Researcher: The target is a FeoA-like domain-containing ferrous iron transporter protein from Sutterellaceae.

Target sequence: MTEPRQIRTLATLDLNEPATVARMKLPEAEVSRLSDLGMRIGSTVRVLQASEGEPLLVAVGDGRIGVNFAVAQKIYVY

Starting antibody Fv, each chain numbered sequentially: VH: QVQLVQSGAEVKKPGASVKVSCKASGYTFTSHYIHWVRQAPGQGLEWMGYINPSDGSTKYNEKFKGKATMTSDTSASTAYMELSSLRSDDTAVYYCARDEWLTFYFPYWGQGTTVTVSS VL: DIVMTQSPSTLSASVGDRVTITCKASQSIVDFLAWYQQKPGKAPKLLISDATKLQSGVPSRFSGSGSGTEFTLTISSLQPDDFATYFCQQTVLLPLTFGQGTKLEIK

The predicted pose of the binder on its target:
Amino acid sequence: MTEPRQIRTLATLDLNEPATVARMKLPEAEVSRLSDLGMRIGSTVRVLQASEGEPLLVAVGDGRIGVNFAVAQKIYVY
Amino acid sequence: QVQLVQSGAEVKKPGASVKVSCKASGYTFTSHYIHWVRQAPGQGLEWMGYINPSDGSTKYNEKFKGKATMTSDTSASTAYMELSSLRSDDTAVYYCARDEWLTFYFPYWGQGTTVTVSS
Amino acid sequence: DIVMTQSPSTLSASVGDRVTITCKASQSIVDFLAWYQQKPGKAPKLLISDATKLQSGVPSRFSGSGSGTEFTLTISSLQPDDFATYFCQQTVLLPLTFGQGTKLEIK
């Protein structure tokens, strides 16, 4: 049984739902910064906390990083 | 300006290996991924994989695992792709291409290296 | 793997014609699509990224449209330099995949 991998944004994940980073529609400097923090194409991520008006708390491997909602809307996952 | 210059054409017999080079200039070699794309005669384009020169990590299209080995030499600003156990259906033009900031489209391509495998 | 299907496979046209090439993805790729032009013996040349974004130095007669699963490359008034093979490519899921190509020939 083959199911298509559906492309969504980091901002639309349910809490603790694992996803893989597919692409980032972000400026070069921001992509580089996220890569330095461990988030790059192919990284497995989960949203640990999402509160209105607050950055998303995102697990990447053993690390935790804060990702603003606007940035999360530009990070495509599957 | 950004330039990717590939090694010259190769003629090989079945069972041999070939190593194609892709020398980069005009930018910081470790700042962008290098992808390899093949085109069999009269056919379309097939993505083979990439290497990240900054840490040497690779990703292969499943079709080419065990066939292709991608490496780089940062001191020479050069990426390599080795094809092993060549068969006649490995006859193709092999391109290197540069990814632009993890966008996975390619504004820069090498000129291509023709590999011909015949008995 | 995402299958990219182009139509038509071959298109005959005259200088001055408006031509349209279609690319269909086997699943939604949002707008993560590139178009390339390739002339015999040459590497592909990037024309359009993200479905609609014209690359620097590419003539404005080229335009791209579409999102989701269906995409179109349009040449508004065909010039002699435009006779080539055109490929679409999805740029979002590995393995990266290309359409089979559309050969644009002089009528």

Modeller: Every structure and binding outcome here is a computed prediction, not a measurement.

Researcher: The first candidate combines heavy F104P in CDR-H3 with light D31Y in CDR-L1. The phenylalanine rests against target I41, and the aspartate forms a salt bridge with target K25. What happens?

Modeller: Predicted affinity falls, so the start remains the running best. The proline contacts target R23 instead, the tyrosine lies against target K25, and heavy L102 loses target I41. Losing both a charge pair and hydrophobic cover probably outweighs heavy Y33's new contacts with target R40 and I41.

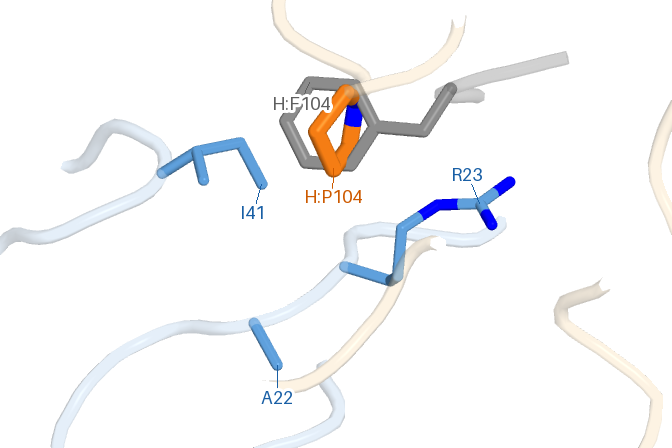
Heavy F104P beside target A22, R23 and I41, with the old side chain gray, the new one orange and target residues blue. Here and below, any dashes link polar atoms that lie close in one sampled model; a bond that most other predictions lack is treated as absent in the text.

Researcher: What about heavy S31D, heavy S54G and light T91S? Neither serine, in CDR-H1 and CDR-H2, has a steady target contact, while the CDR-L3 threonine hydrogen-bonds to target R23.

Modeller: Predicted affinity is essentially unchanged, and the start stays. Light S91 keeps the bond to target R23 and adds a backbone one, while both heavy positions remain out of contact. Either hydroxyl side chain seems adequate at light 91.

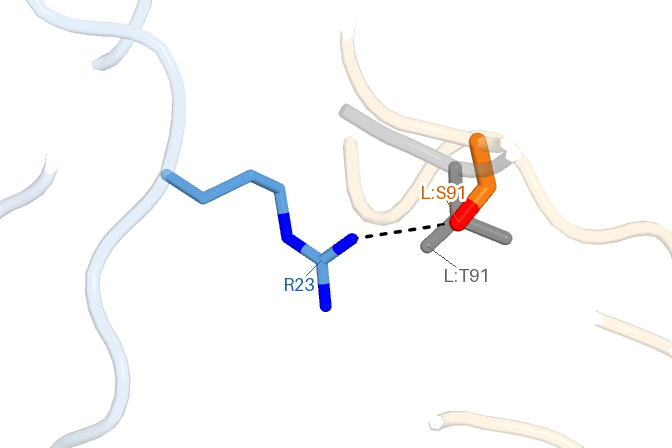
Light T91S beside target R23.

Researcher: Next come heavy W101M and light F32M. The CDR-H3 tryptophan leans on target E28 in a helix, and the CDR-L1 phenylalanine sits against target R23, K25 and Y76.

Modeller: The pair is predicted to stabilize the complex and becomes the running best. Both methionines keep those partners, and heavy T103 trades its backbone hydrogen bond to target R23 for packing. Flexible side chains may settle more easily here, but neither substitution can be credited alone.

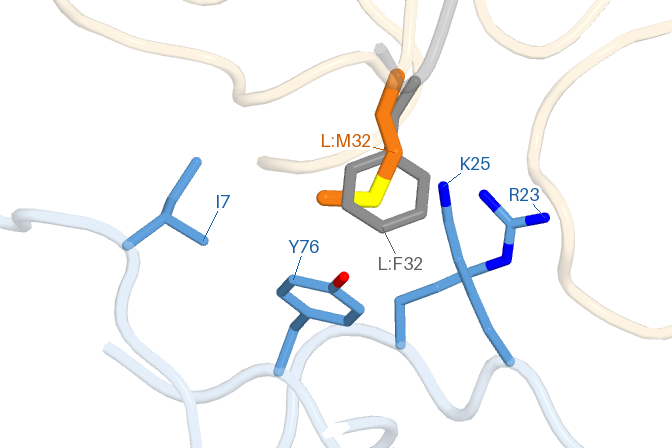
Light F32M among target I7, R23, K25 and Y76.

Researcher: How do light Q27T, V30F and D50Y fare? The glutamine hydrogen-bonds to the target R5 backbone, the valine touches target I7 and Y76, and the CDR-L2 aspartate forms a salt bridge with target R23.

Modeller: They bring a predicted loss. The phenylalanine keeps the valine's partners, but the threonine only grazes target R5 and Q6. The tyrosine hydrogen-bonds to target R23 and touches K25, without supplying a charge. Light L93 and L94 also lose target R5, so a looser hold there and the missing salt bridge may both matter.

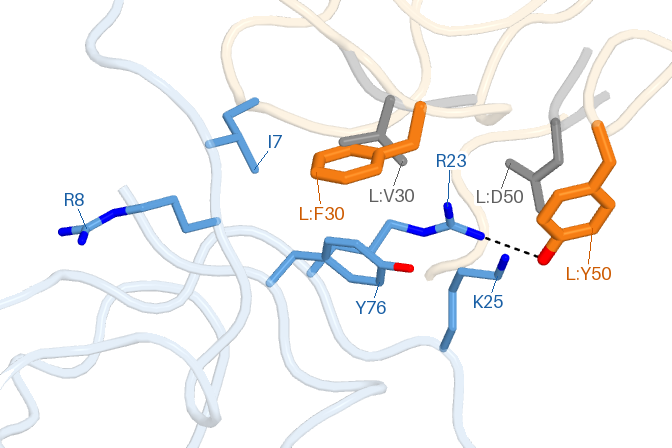
Light V30F and D50Y with target I7, R8, R23, K25 and Y76.

Researcher: And light M32I, D50Q and L94N? The methionine contacts target R23, K25 and Y76, the aspartate pairs with target R23, and the CDR-L3 leucine makes a backbone hydrogen bond to target R5.

Modeller: Predicted affinity falls sharply. No reliable binding arrangement emerges, so contacts cannot explain it. Removing the charge opposite target R23 is one plausible cost.

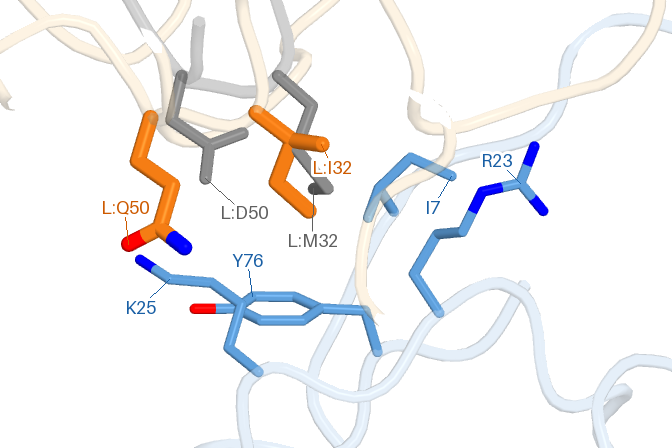
Light M32I and D50Q with target I7, R23, K25 and Y76.

Researcher: Consider heavy L102I with light I29R. The CDR-H3 leucine lies against target I41, and the CDR-L1 isoleucine just brushes target I7.

Modeller: This candidate is predicted to destabilize the complex severely, and its placement is uncertain. Arginine might disturb CDR-L1 by replacing a hydrophobic residue, or isoleucine's branching might fit target I41 poorly.

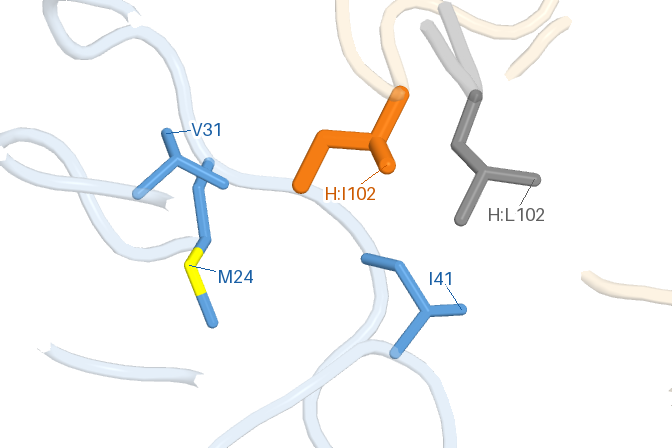
Heavy L102I near target M24, V31 and I41.

Researcher: What follows from light S28M and L94I? The serine skims target I7, and the leucine has that backbone bond to target R5.

Modeller: A large predicted loss. Both new residues keep those contacts, yet heavy L102 loses target I41, light M32 loses target K25, and light L93 loses target I7. This suggests a shift across the interface, which the local contacts don't explain.

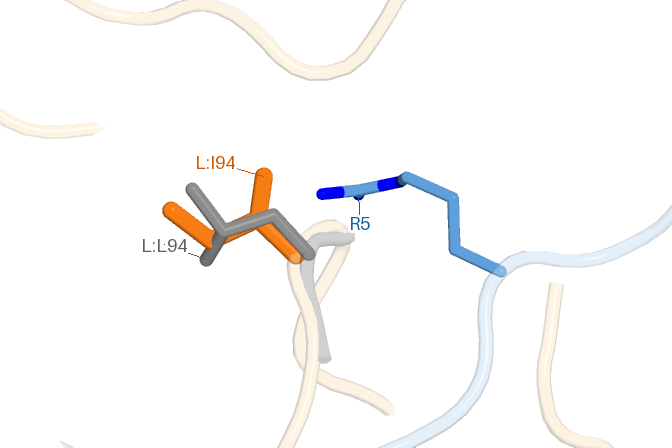
Light L94I near target R5, with the old binder laid onto the new pose.

Researcher: Suppose light D50Q comes with light V92M. The aspartate pairs with target R23, and the CDR-L3 valine nestles against target I7.

Modeller: Predicted affinity drops steeply, leaving no trustworthy structure to inspect. Glutamine cannot replace the salt bridge, and methionine may be too long for the valine's space, but their effects can't be separated.

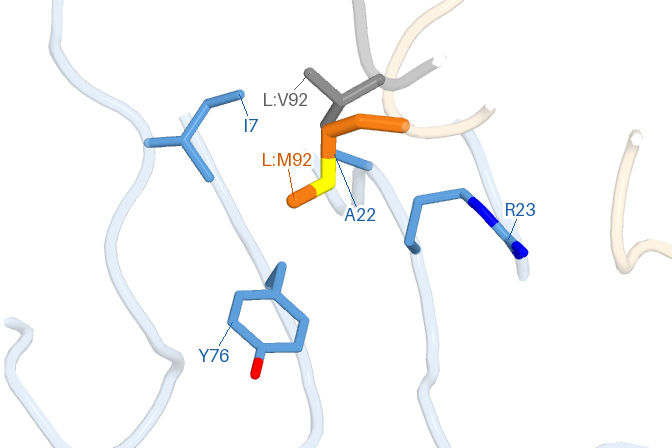
Light V92M with target I7, A22, R23 and Y76.

Researcher: How about light L94I with light P95I? The leucine bonds to target R5 through the backbone, while the proline has no lasting target contact.

Modeller: Together they are predicted to destabilize the complex. Neither isoleucine holds a steady contact, so that bond is gone. Proline restricts backbone shape and may help position its neighbor in CDR-L3.

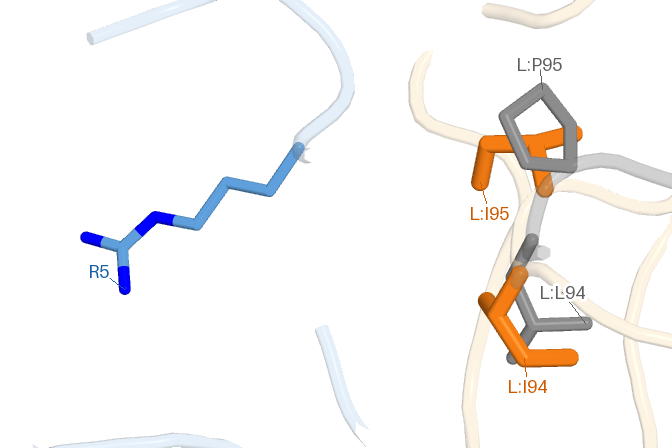
Light L94I and P95I near target R5.

Researcher: Take heavy M101N and light Q27E. The methionine rests on target E28, and the glutamine bonds to the target R5 backbone.

Modeller: Predicted affinity falls. The asparagine still touches target E28, but the glutamate only brushes target P4 and R5. Charged glutamate cannot donate a hydrogen bond as glutamine can, which may contribute, as may the smaller side chain at heavy 101.

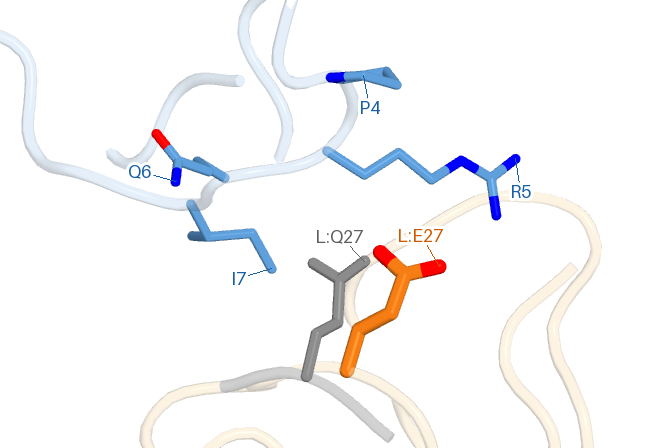
Light Q27E alongside target P4, R5, Q6 and I7.

Researcher: What do heavy L102F, light D31S and light D50G do? The leucine contacts target I41, and the aspartates pair with target K25 and R23, respectively.

Modeller: The predicted loss is large, and the antibody cannot be placed with confidence. Removing both negative partners of that basic patch is a likely cause, though phenylalanine's bulk could add to it.

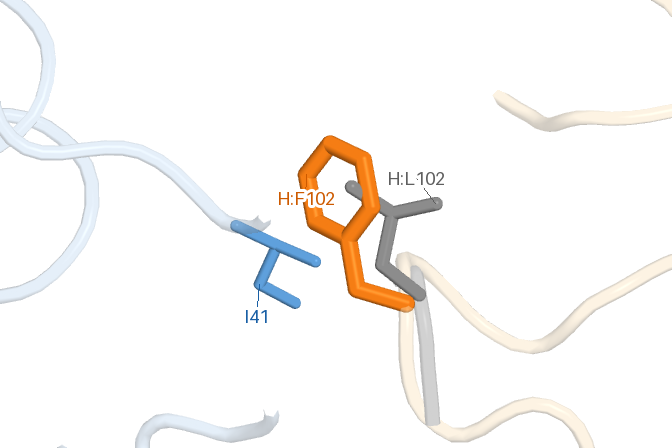
Heavy L102F near target I41, with the variant laid onto the earlier design's pose.

Researcher: Another candidate has heavy Y105K, light Q27S and light L93Y. The CDR-H3 tyrosine grazes target R23, the glutamine bonds to target R5, and the CDR-L3 leucine fits against target R5, I7 and Y78.

Modeller: Predicted affinity falls far below the running best. The lysine and serine make no steady contacts. Light Y93 touches target P4 and Y78 and hydrogen-bonds to the backbone of target R5 and I7, but light L94 loses its bond. New hydrogen bonds, including others to target R23, apparently don't compensate for the original fit around target R5.

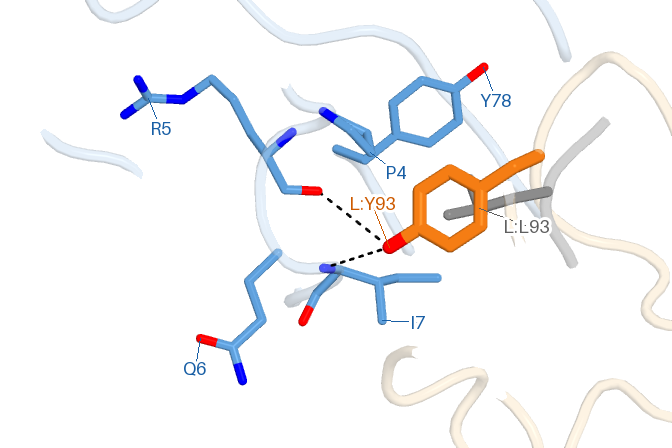
Light L93Y among target P4, R5, Q6, I7 and Y78.

Researcher: And light Q27E, S28F and P95Q? The glutamine holds the target R5 backbone, the serine lightly touches target I7, and the proline has no steady partner.

Modeller: They are predicted to destabilize the complex greatly. The glutamate forms a salt bridge with target R5, the phenylalanine skims target Q6 and I7, and light Q95 stays out of contact. Light L94 again loses its bond, consistent with the proline supporting that loop, although this needn't explain the whole loss.

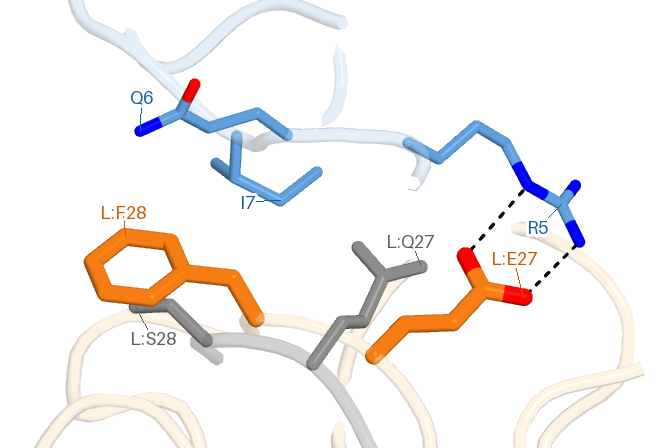
Light Q27E and S28F beside target R5, Q6 and I7.

Researcher: What of heavy H32R, light M32F and light K53T? The CDR-H1 histidine and CDR-L2 lysine lack steady target contacts, while the methionine meets target R23, K25 and Y76.

Modeller: Predicted affinity rises, making this the running best, with heavy M101 carried along. The arginine forms a salt bridge with target E28, the restored phenylalanine keeps the methionine's partners, and light T53 stays out of contact. Heavy T103 and light T91 gain hydrogen bonds to target R23. The new charge pair plausibly helps, but no candidate isolates it.

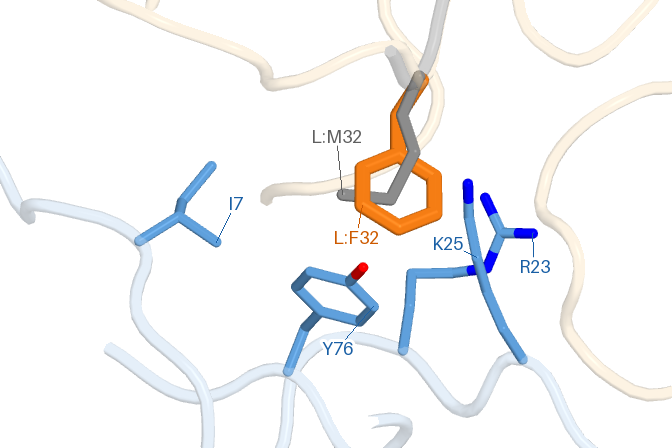
Light M32F among target I7, R23, K25 and Y76.

Researcher: From there, how do heavy M101W, heavy L102W and light F32D compare? The methionine touches target E28, the leucine target I41, and the phenylalanine target R23, K25 and Y76.

Modeller: They give a large predicted loss, with no dependable pose. Tryptophan is accommodated at heavy 101 in the start, so crowding at heavy 102 or lost nonpolar surface at light 32 seems more likely.

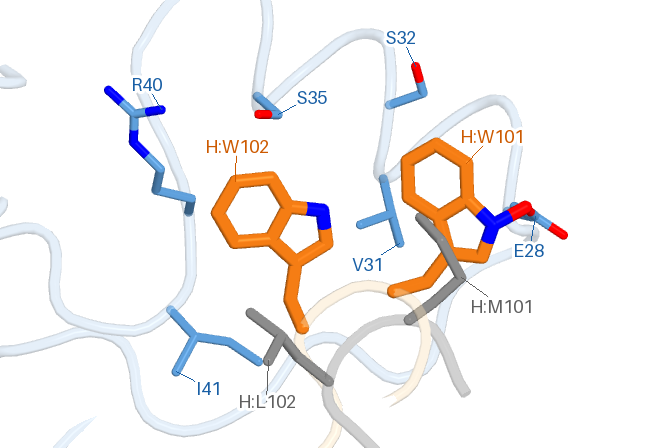
Heavy M101W and L102W with target E28, V31, S32, S35, R40 and I41.

Researcher: And light D31E with light F32Y? The aspartate pairs with target K25, and the phenylalanine lies against target R23, K25 and Y76.

Modeller: Predicted affinity falls sharply, so the running best stands. The structure is too uncertain to supply contacts. Both substitutions are conservative, suggesting little room for a longer acid, an added hydroxyl, or the two together.

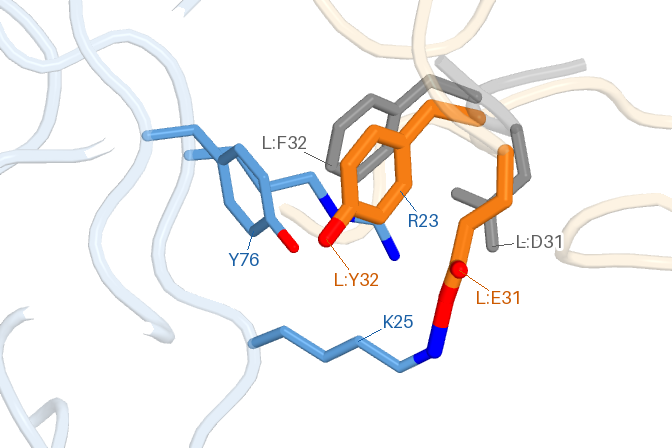
Light F32Y and D31E beside target R23, K25 and Y76.

Researcher: Which design is best overall?

Modeller: The one differing from the start by heavy H32R, heavy W101M and light K53T. Its predicted affinity is far higher than the start's, and its modelled interface is moderately confident.

Its sequence: VH: QVQLVQSGAEVKKPGASVKVSCKASGYTFTSRYIHWVRQAPGQGLEWMGYINPSDGSTKYNEKFKGKATMTSDTSASTAYMELSSLRSDDTAVYYCARDEMLTFYFPYWGQGTTVTVSS VL: DIVMTQSPSTLSASVGDRVTITCKASQSIVDFLAWYQQKPGKAPKLLISDATTLQSGVPSRFSGSGSGTEFTLTISSLQPDDFATYFCQQTVLLPLTFGQGTKLEIK

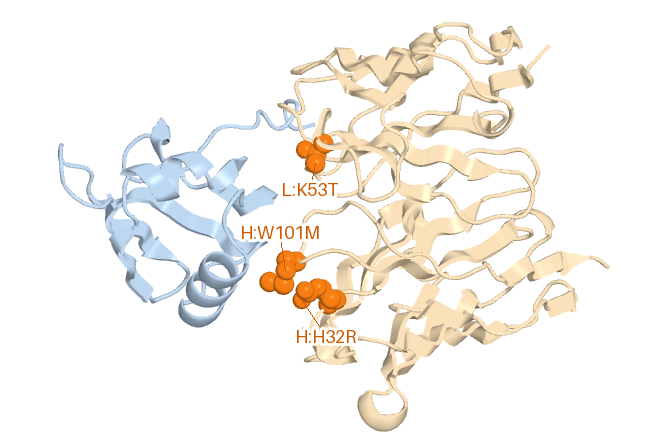
The whole final complex, with the target pale blue, the binder pale orange and side chains that differ from the start as orange spheres.

Researcher: What does this target want from a binder?

Modeller: The predictions favor complementary charges: aspartates at light 31 and 50 facing target K25 and R23, and arginine at heavy 32 facing target E28. They favor nonpolar packing from light V30, V92 and L93 around target I7, phenylalanine or methionine at light 32, methionine at heavy 101, and leucine at heavy 102 against target I41. Hydrogen bonds complete the interface, with light Q27 and L94 holding target R5, and heavy T103 and a small hydroxyl residue at light 91 holding target R23.

They disfavor candidates that replace either aspartate, alter heavy L102 or light Q27, put polar groups at light 32, or disturb light L94 and P95. Because every candidate combines substitutions, these preferences for single positions remain inferences.